# Shaping a nanobody interface against an acyl carrier protein

The target is an acyl carrier protein from an Oscillospiraceae bacterium. The binding site centres on a helix and the loop leading into it.

Target sequence: MLHSGKSRLVREIRLLSRTSLRQMGESKHMYETVKKLLVEELQIKEQDITPEAELSADLGINSIELANLVMLCEEKFGVTIEDEDIHKFITVGDVVAYLEANGHL

Starting nanobody: QVQLQQSGGGLVQAGGSLRLSCAASGRLSSLGNAGWFRQAPGKEREFVGGISRADGRTTYADSVRGRFTISRDDAKATVYLQMNSLKPEDTAVYYCATDDGSFSLAIWGLFLIWGQGTQVTVSS

All structures and binding changes here come from computational prediction, not measurement. Numbering is sequential along each chain, and residues belong to the nanobody unless assigned to the target.

Initially, framework residue F37 lies against target I64, A67 and M71, and F47 meets target N68. In CDR2, R57 forms a salt bridge with target E65, while in CDR3, D99 hydrogen-bonds to target S63. Each design is made from, and compared with, the best so far, called the baseline.

## 1. G35L and L112S

Together, G35L and L112S are predicted to diminish binding sharply. Both G35 in CDR1 and L112 in CDR3 adjoin target I64, the glycine only lightly. The mutant cannot be placed reliably, but crowding on one side of that isoleucine and lost hydrophobic cover on another are plausible causes.

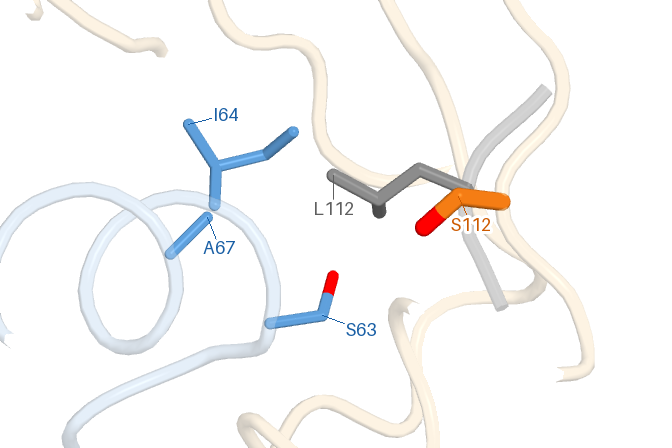
L112S overlaid on the baseline pose near target S63, I64 and A67, with the old side chain gray, the new one orange and target residues blue. Here and below, any dashes link polar atoms that lie close in one sampled model; a bond that most other predictions lack is treated as absent in the text.

## 2. G35N and D99G

G35N with D99G gives a large predicted loss. Glycine at 99 removes the side chain that hydrogen-bonds to target S63, while asparagine adds polar bulk near target I64. No dependable complex emerges, and either mutation could be responsible.

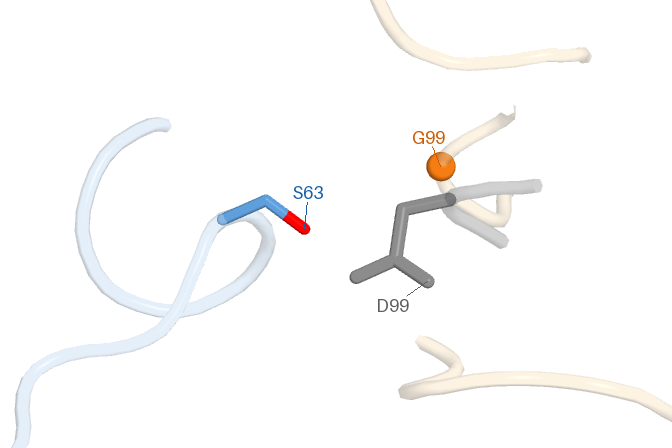
D99G overlaid on the baseline pose beside target S63.

## 3. N33Y and D99A

The design carrying N33Y and D99A underperforms badly in silico. In the baseline, N33 rests against target N62, where a tyrosine may be too large. Alanine cannot replace the aspartate's hydrogen bond to target S63, although the mutant's actual arrangement is uncertain.

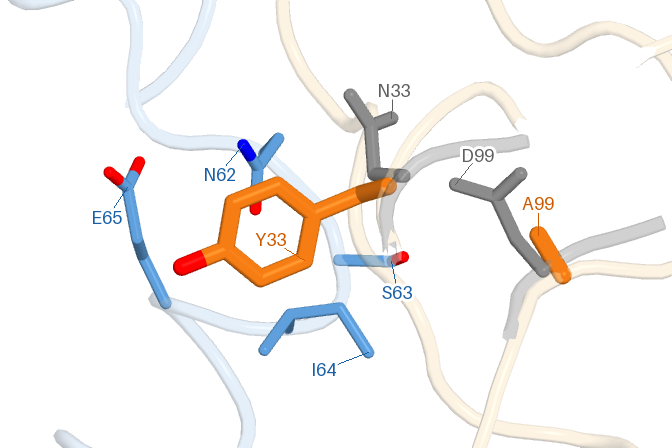
N33Y and D99A overlaid on the baseline pose along target N62 to E65.

## 4. A54S and T59F

With A54S and T59F, the nanobody is predicted to bind more tightly, and both mutations enter the baseline. Position 54 makes no lasting contact as either residue. T59 only grazes target L42, Q43 and E65, whereas F59 lies against target N62, I64 and E65, so the ring's broader surface probably explains the gain. Elsewhere, F47 reaches target I64 and R65 hydrogen-bonds to target Q43, while R57 loses a hydrogen bond to the backbone of target G60.

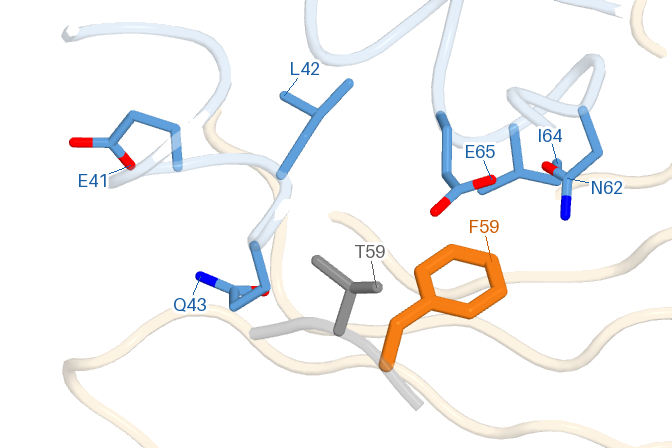
T59F among target L42, Q43, N62, I64 and E65.

## 5. S52Y and G109P

S52Y plus G109P is expected to hurt considerably. S52 only brushes target N62, whereas Y52 presses against it and hydrogen-bonds to target E65 and the backbone of target G60. However, the R57 salt bridge and the R65 hydrogen bond disappear, and position 109 loses its light contact with target D83 and I86. The tyrosine may displace a more valuable partner from target E65.

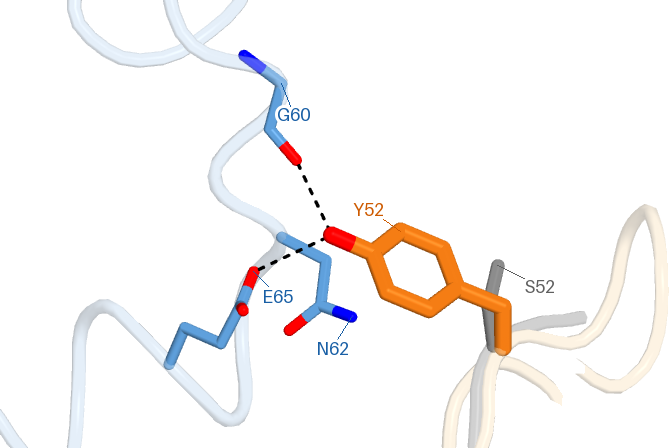
S52Y with target G60, N62 and E65.

## 6. L105M and L112K

A steep predicted loss follows L105M and L112K. The original leucines cover target L66 and I64, respectively. The mutant has no trustworthy placement, but a charge beside target I64 seems a greater liability than the conservative methionine.

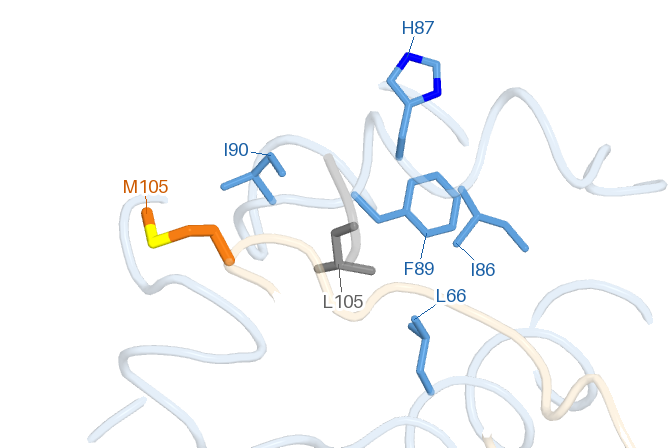
L105M overlaid on the baseline pose near target L66, I86, H87, F89 and I90.

## 7. D55G and R57S

D55G and R57S yield a design predicted to bind far more weakly. D55 has no persistent target contact, whereas R57 pairs with target E65. Removing that charge pair is the likelier cause, though glycine could also loosen CDR2, and the complex is too uncertain to decide.

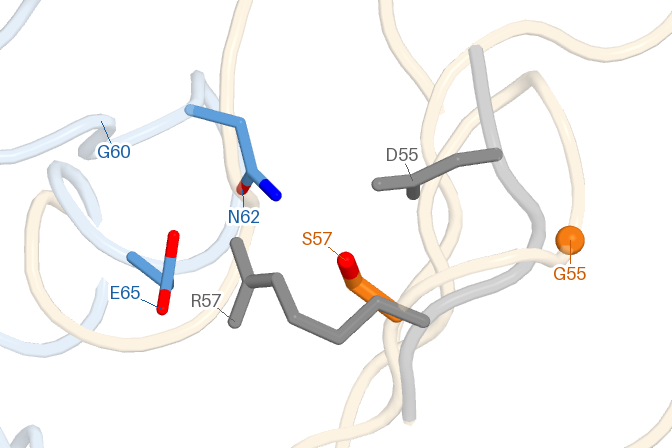
R57S and D55G overlaid on the baseline pose near target G60, N62 and E65.

## 8. G50I and R57H

Combining G50I with R57H is predicted to diminish binding greatly. Histidine is shorter than arginine and mostly neutral, making it a poor partner for target E65. Isoleucine may also crowd target I64, which G50 just reaches. No clear binding mode is found.

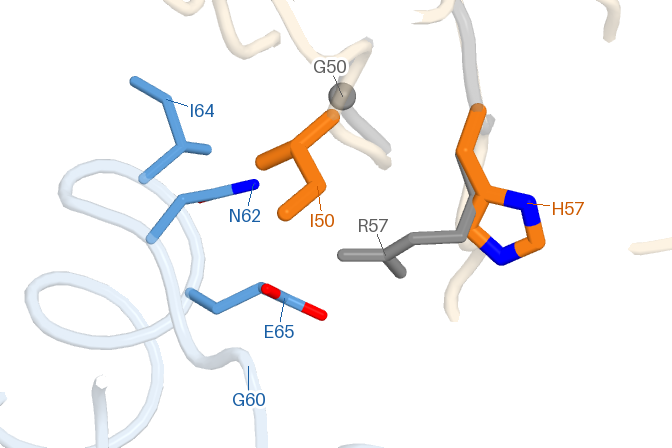
R57H and G50I overlaid on the baseline pose near target G60, N62, I64 and E65.

## 9. G35D and D99Y

The pair G35D and D99Y strongly underperforms in silico. It introduces a carboxylate near the hydrophobic target I64 and replaces the compact partner of target S63 with a large ring. Both could contribute to the lack of a convincing complex.

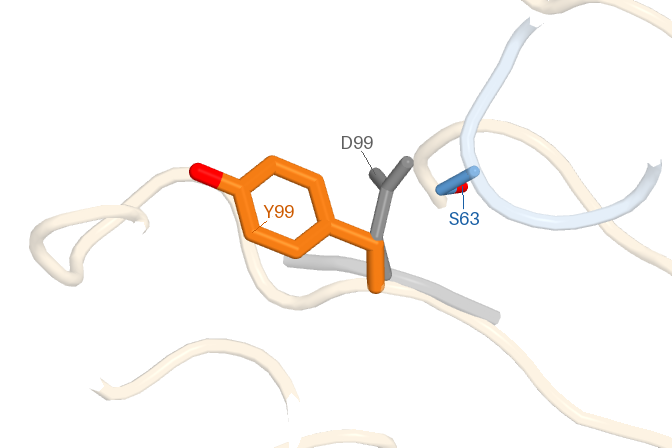
D99Y overlaid on the baseline pose beside target S63.

## 10. R57E and L105I

R57E with L105I is expected to hurt severely. The charge reversal would turn attraction to target E65 into repulsion, which probably matters more than reshaping the side chain against target L66. The mutant's orientation remains unresolved.

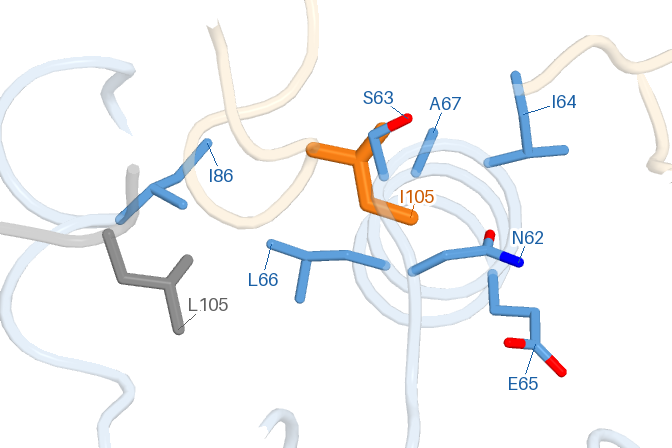
L105I overlaid on the baseline pose near target N62 to A67 and I86.

## 11. N33I and G35S

For N33I and G35S, the predicted loss is large. Isoleucine removes a polar neighbour of target N62, and even serine may be too much beside target I64. Without a reliable structure, neither explanation can be singled out.

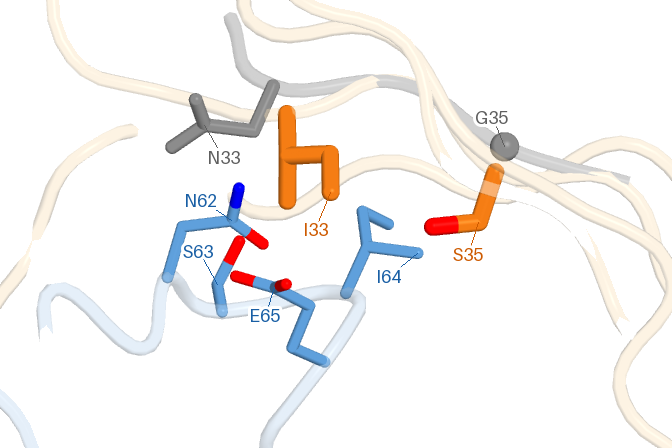
N33I and G35S overlaid on the baseline pose along target N62 to E65.

## 12. F59T and L105Y

F59T and L105Y leave predicted binding about level, and the baseline is retained. Y105 keeps the leucine's contact with target L66, spreads over target S56, I61, N62 and S63, and hydrogen-bonds to the backbones of target S56 and I61. Restoring T59 gives up the ring's packing, and the F47 and R65 contacts gained in design 4 also lapse. A benefit at 105 may therefore offset a cost at 59.

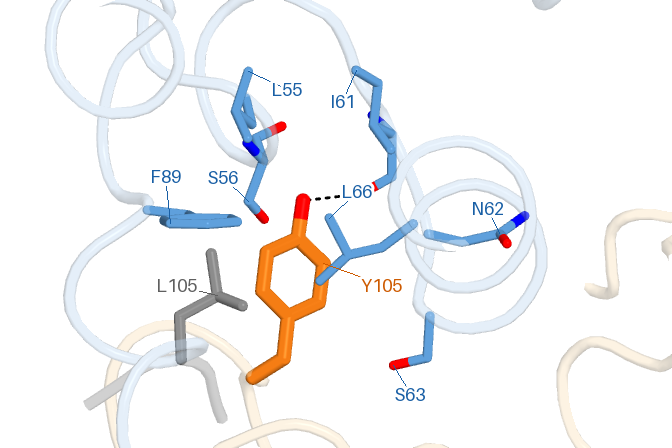
L105Y among target S56, I61, N62, S63 and L66.

## 13. G35E and L112I

The nanobody with G35E and L112I is predicted to bind much more weakly. Both positions border target I64, and no credible placement survives. Since isoleucine preserves hydrophobic character, the added charge and bulk at 35 are the stronger suspects.

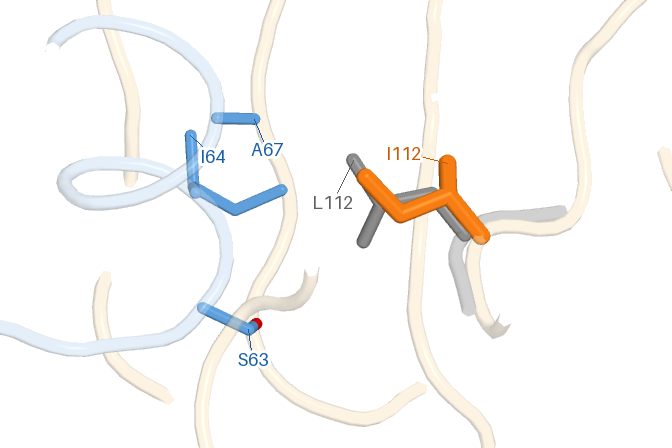
L112I overlaid on the baseline pose near target S63, I64 and A67.

## 14. G109S and L112I

G109S with L112I underperforms in silico, though less drastically. S109 makes fuller contact with target D83 than glycine does, but position 112 shifts from target I64 to target S63. F47 also leaves target I64, and L110 leaves target A67, suggesting a poor trade of hydrophobic packing for polar neighbours. That a complex persists here points further to G35E as the main problem in design 13.

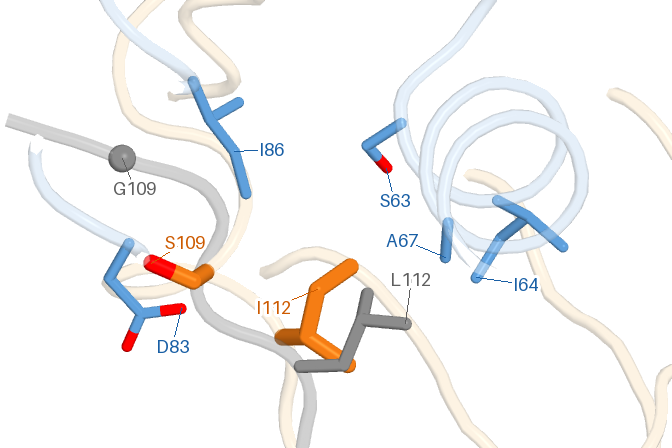
L112I and G109S with target S63, I64, A67, D83 and I86.

## 15. G35D and F103L

Introducing G35D and F103L brings a heavy predicted loss. The baseline's F103 lies on target S63 and L66, and leucine offers less surface there. The mutant cannot be positioned with confidence, as with every substitution of G35, which implicates the aspartate without clearing F103L.

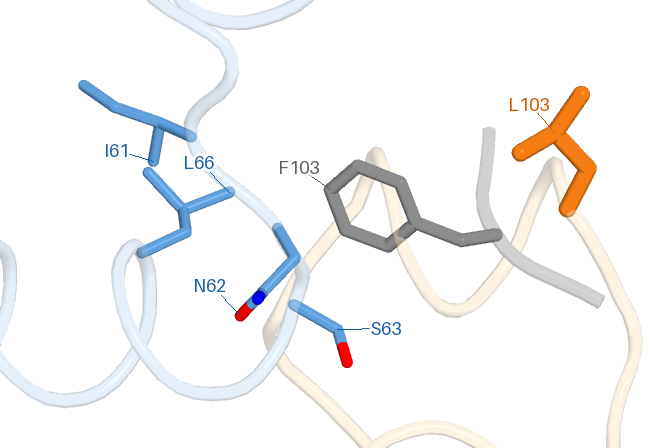
F103L overlaid on the baseline pose near target I61, N62, S63 and L66.

## 16. G109P and F111P

G109P and F111P together are predicted to boost binding, and both join the baseline. Position 109 exchanges faint contact with target D83 and I86 for packing against target S63. P111 skims target D83, whereas F111 has no stable partner. W108 gains contacts with target L55, S56 and L66, although L110 leaves target S63 and A67 and F47 leaves target I64.

Prolines restrict the backbone and may hold CDR3 in a shape that presents the tryptophan well. G109P also appears in design 5, so it does not guarantee a gain.

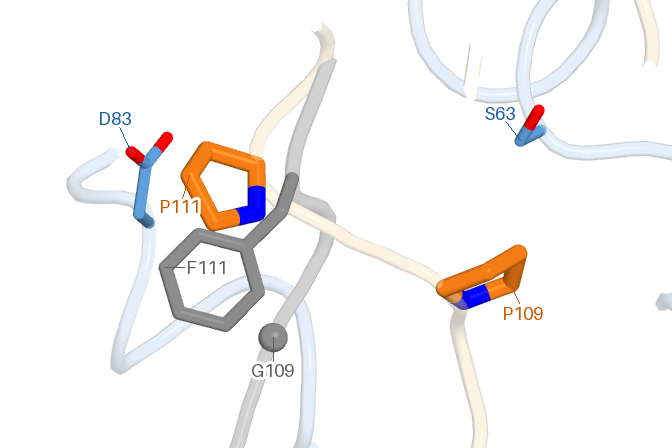
G109P and F111P near target S63 and D83, with the previous nanobody overlaid on the new pose.

## 17. S52Y and F103V

S52Y alongside F103V is expected to hurt substantially. In this background, neither residue at 103 contacts the target consistently. Y52 again hydrogen-bonds to target E65 and the backbone of target G60, and the R57 salt bridge again vanishes. The repetition with a different accompanying mutation supports competition between tyrosine and arginine for the glutamate.

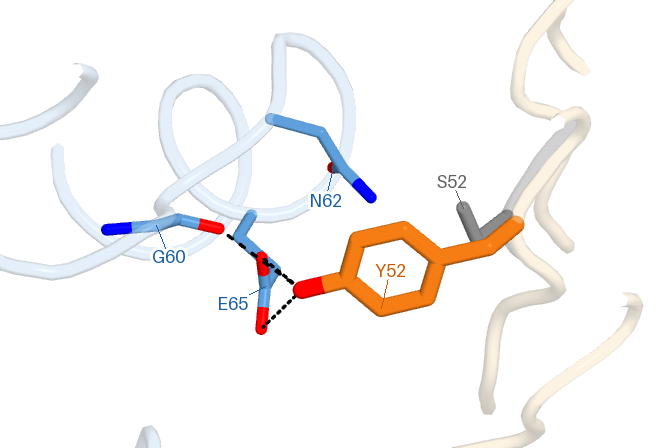
S52Y beside target G60, N62 and E65.

## What the target asks of a binder

Design 16 is the best overall. It carries A54S, T59F, G109P and F111P and far outperforms the starting nanobody in silico.

Final sequence: QVQLQQSGGGLVQAGGSLRLSCAASGRLSSLGNAGWFRQAPGKEREFVGGISRSDGRTFYADSVRGRFTISRDDAKATVYLQMNSLKPEDTAVYYCATDDGSFSLAIWPLPLIWGQGTQVTVSS

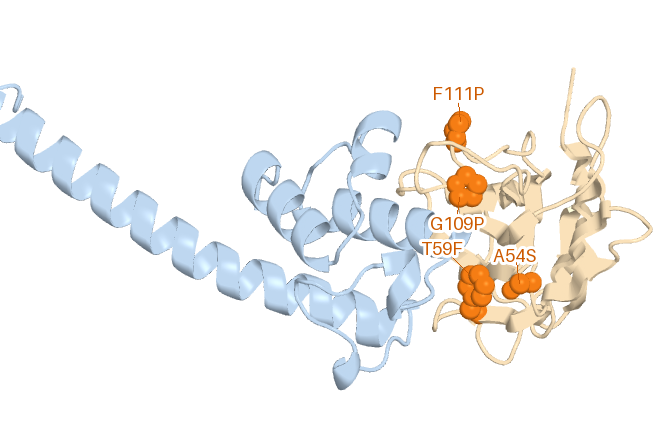
The final complex, with the target pale blue, the nanobody pale orange and side chains differing from the start as orange spheres.

The predictions favor hydrophobic cover around target I64, supplied by F37, F59 and L112. Beside it, they favor a long, positive side chain at 57 for target E65 and a compact hydrogen-bond acceptor at 99 for target S63. They also favor a CDR3 with prolines at 109 and 111. In that loop, W108 spans target L55, S56, I61, N62, L66 and H87 and hydrogen-bonds to the backbone of target F89, while I107 and L110 cover target I90 and I86, respectively.

The predictions disfavor every side chain tried in place of G35, polar or charged residues at 112, the replacements tried for R57 and D99, and tyrosine at 52, whose added contacts come with loss of the salt bridge. Because every design changes two positions, these preferences are inferred from recurring patterns rather than isolated effects.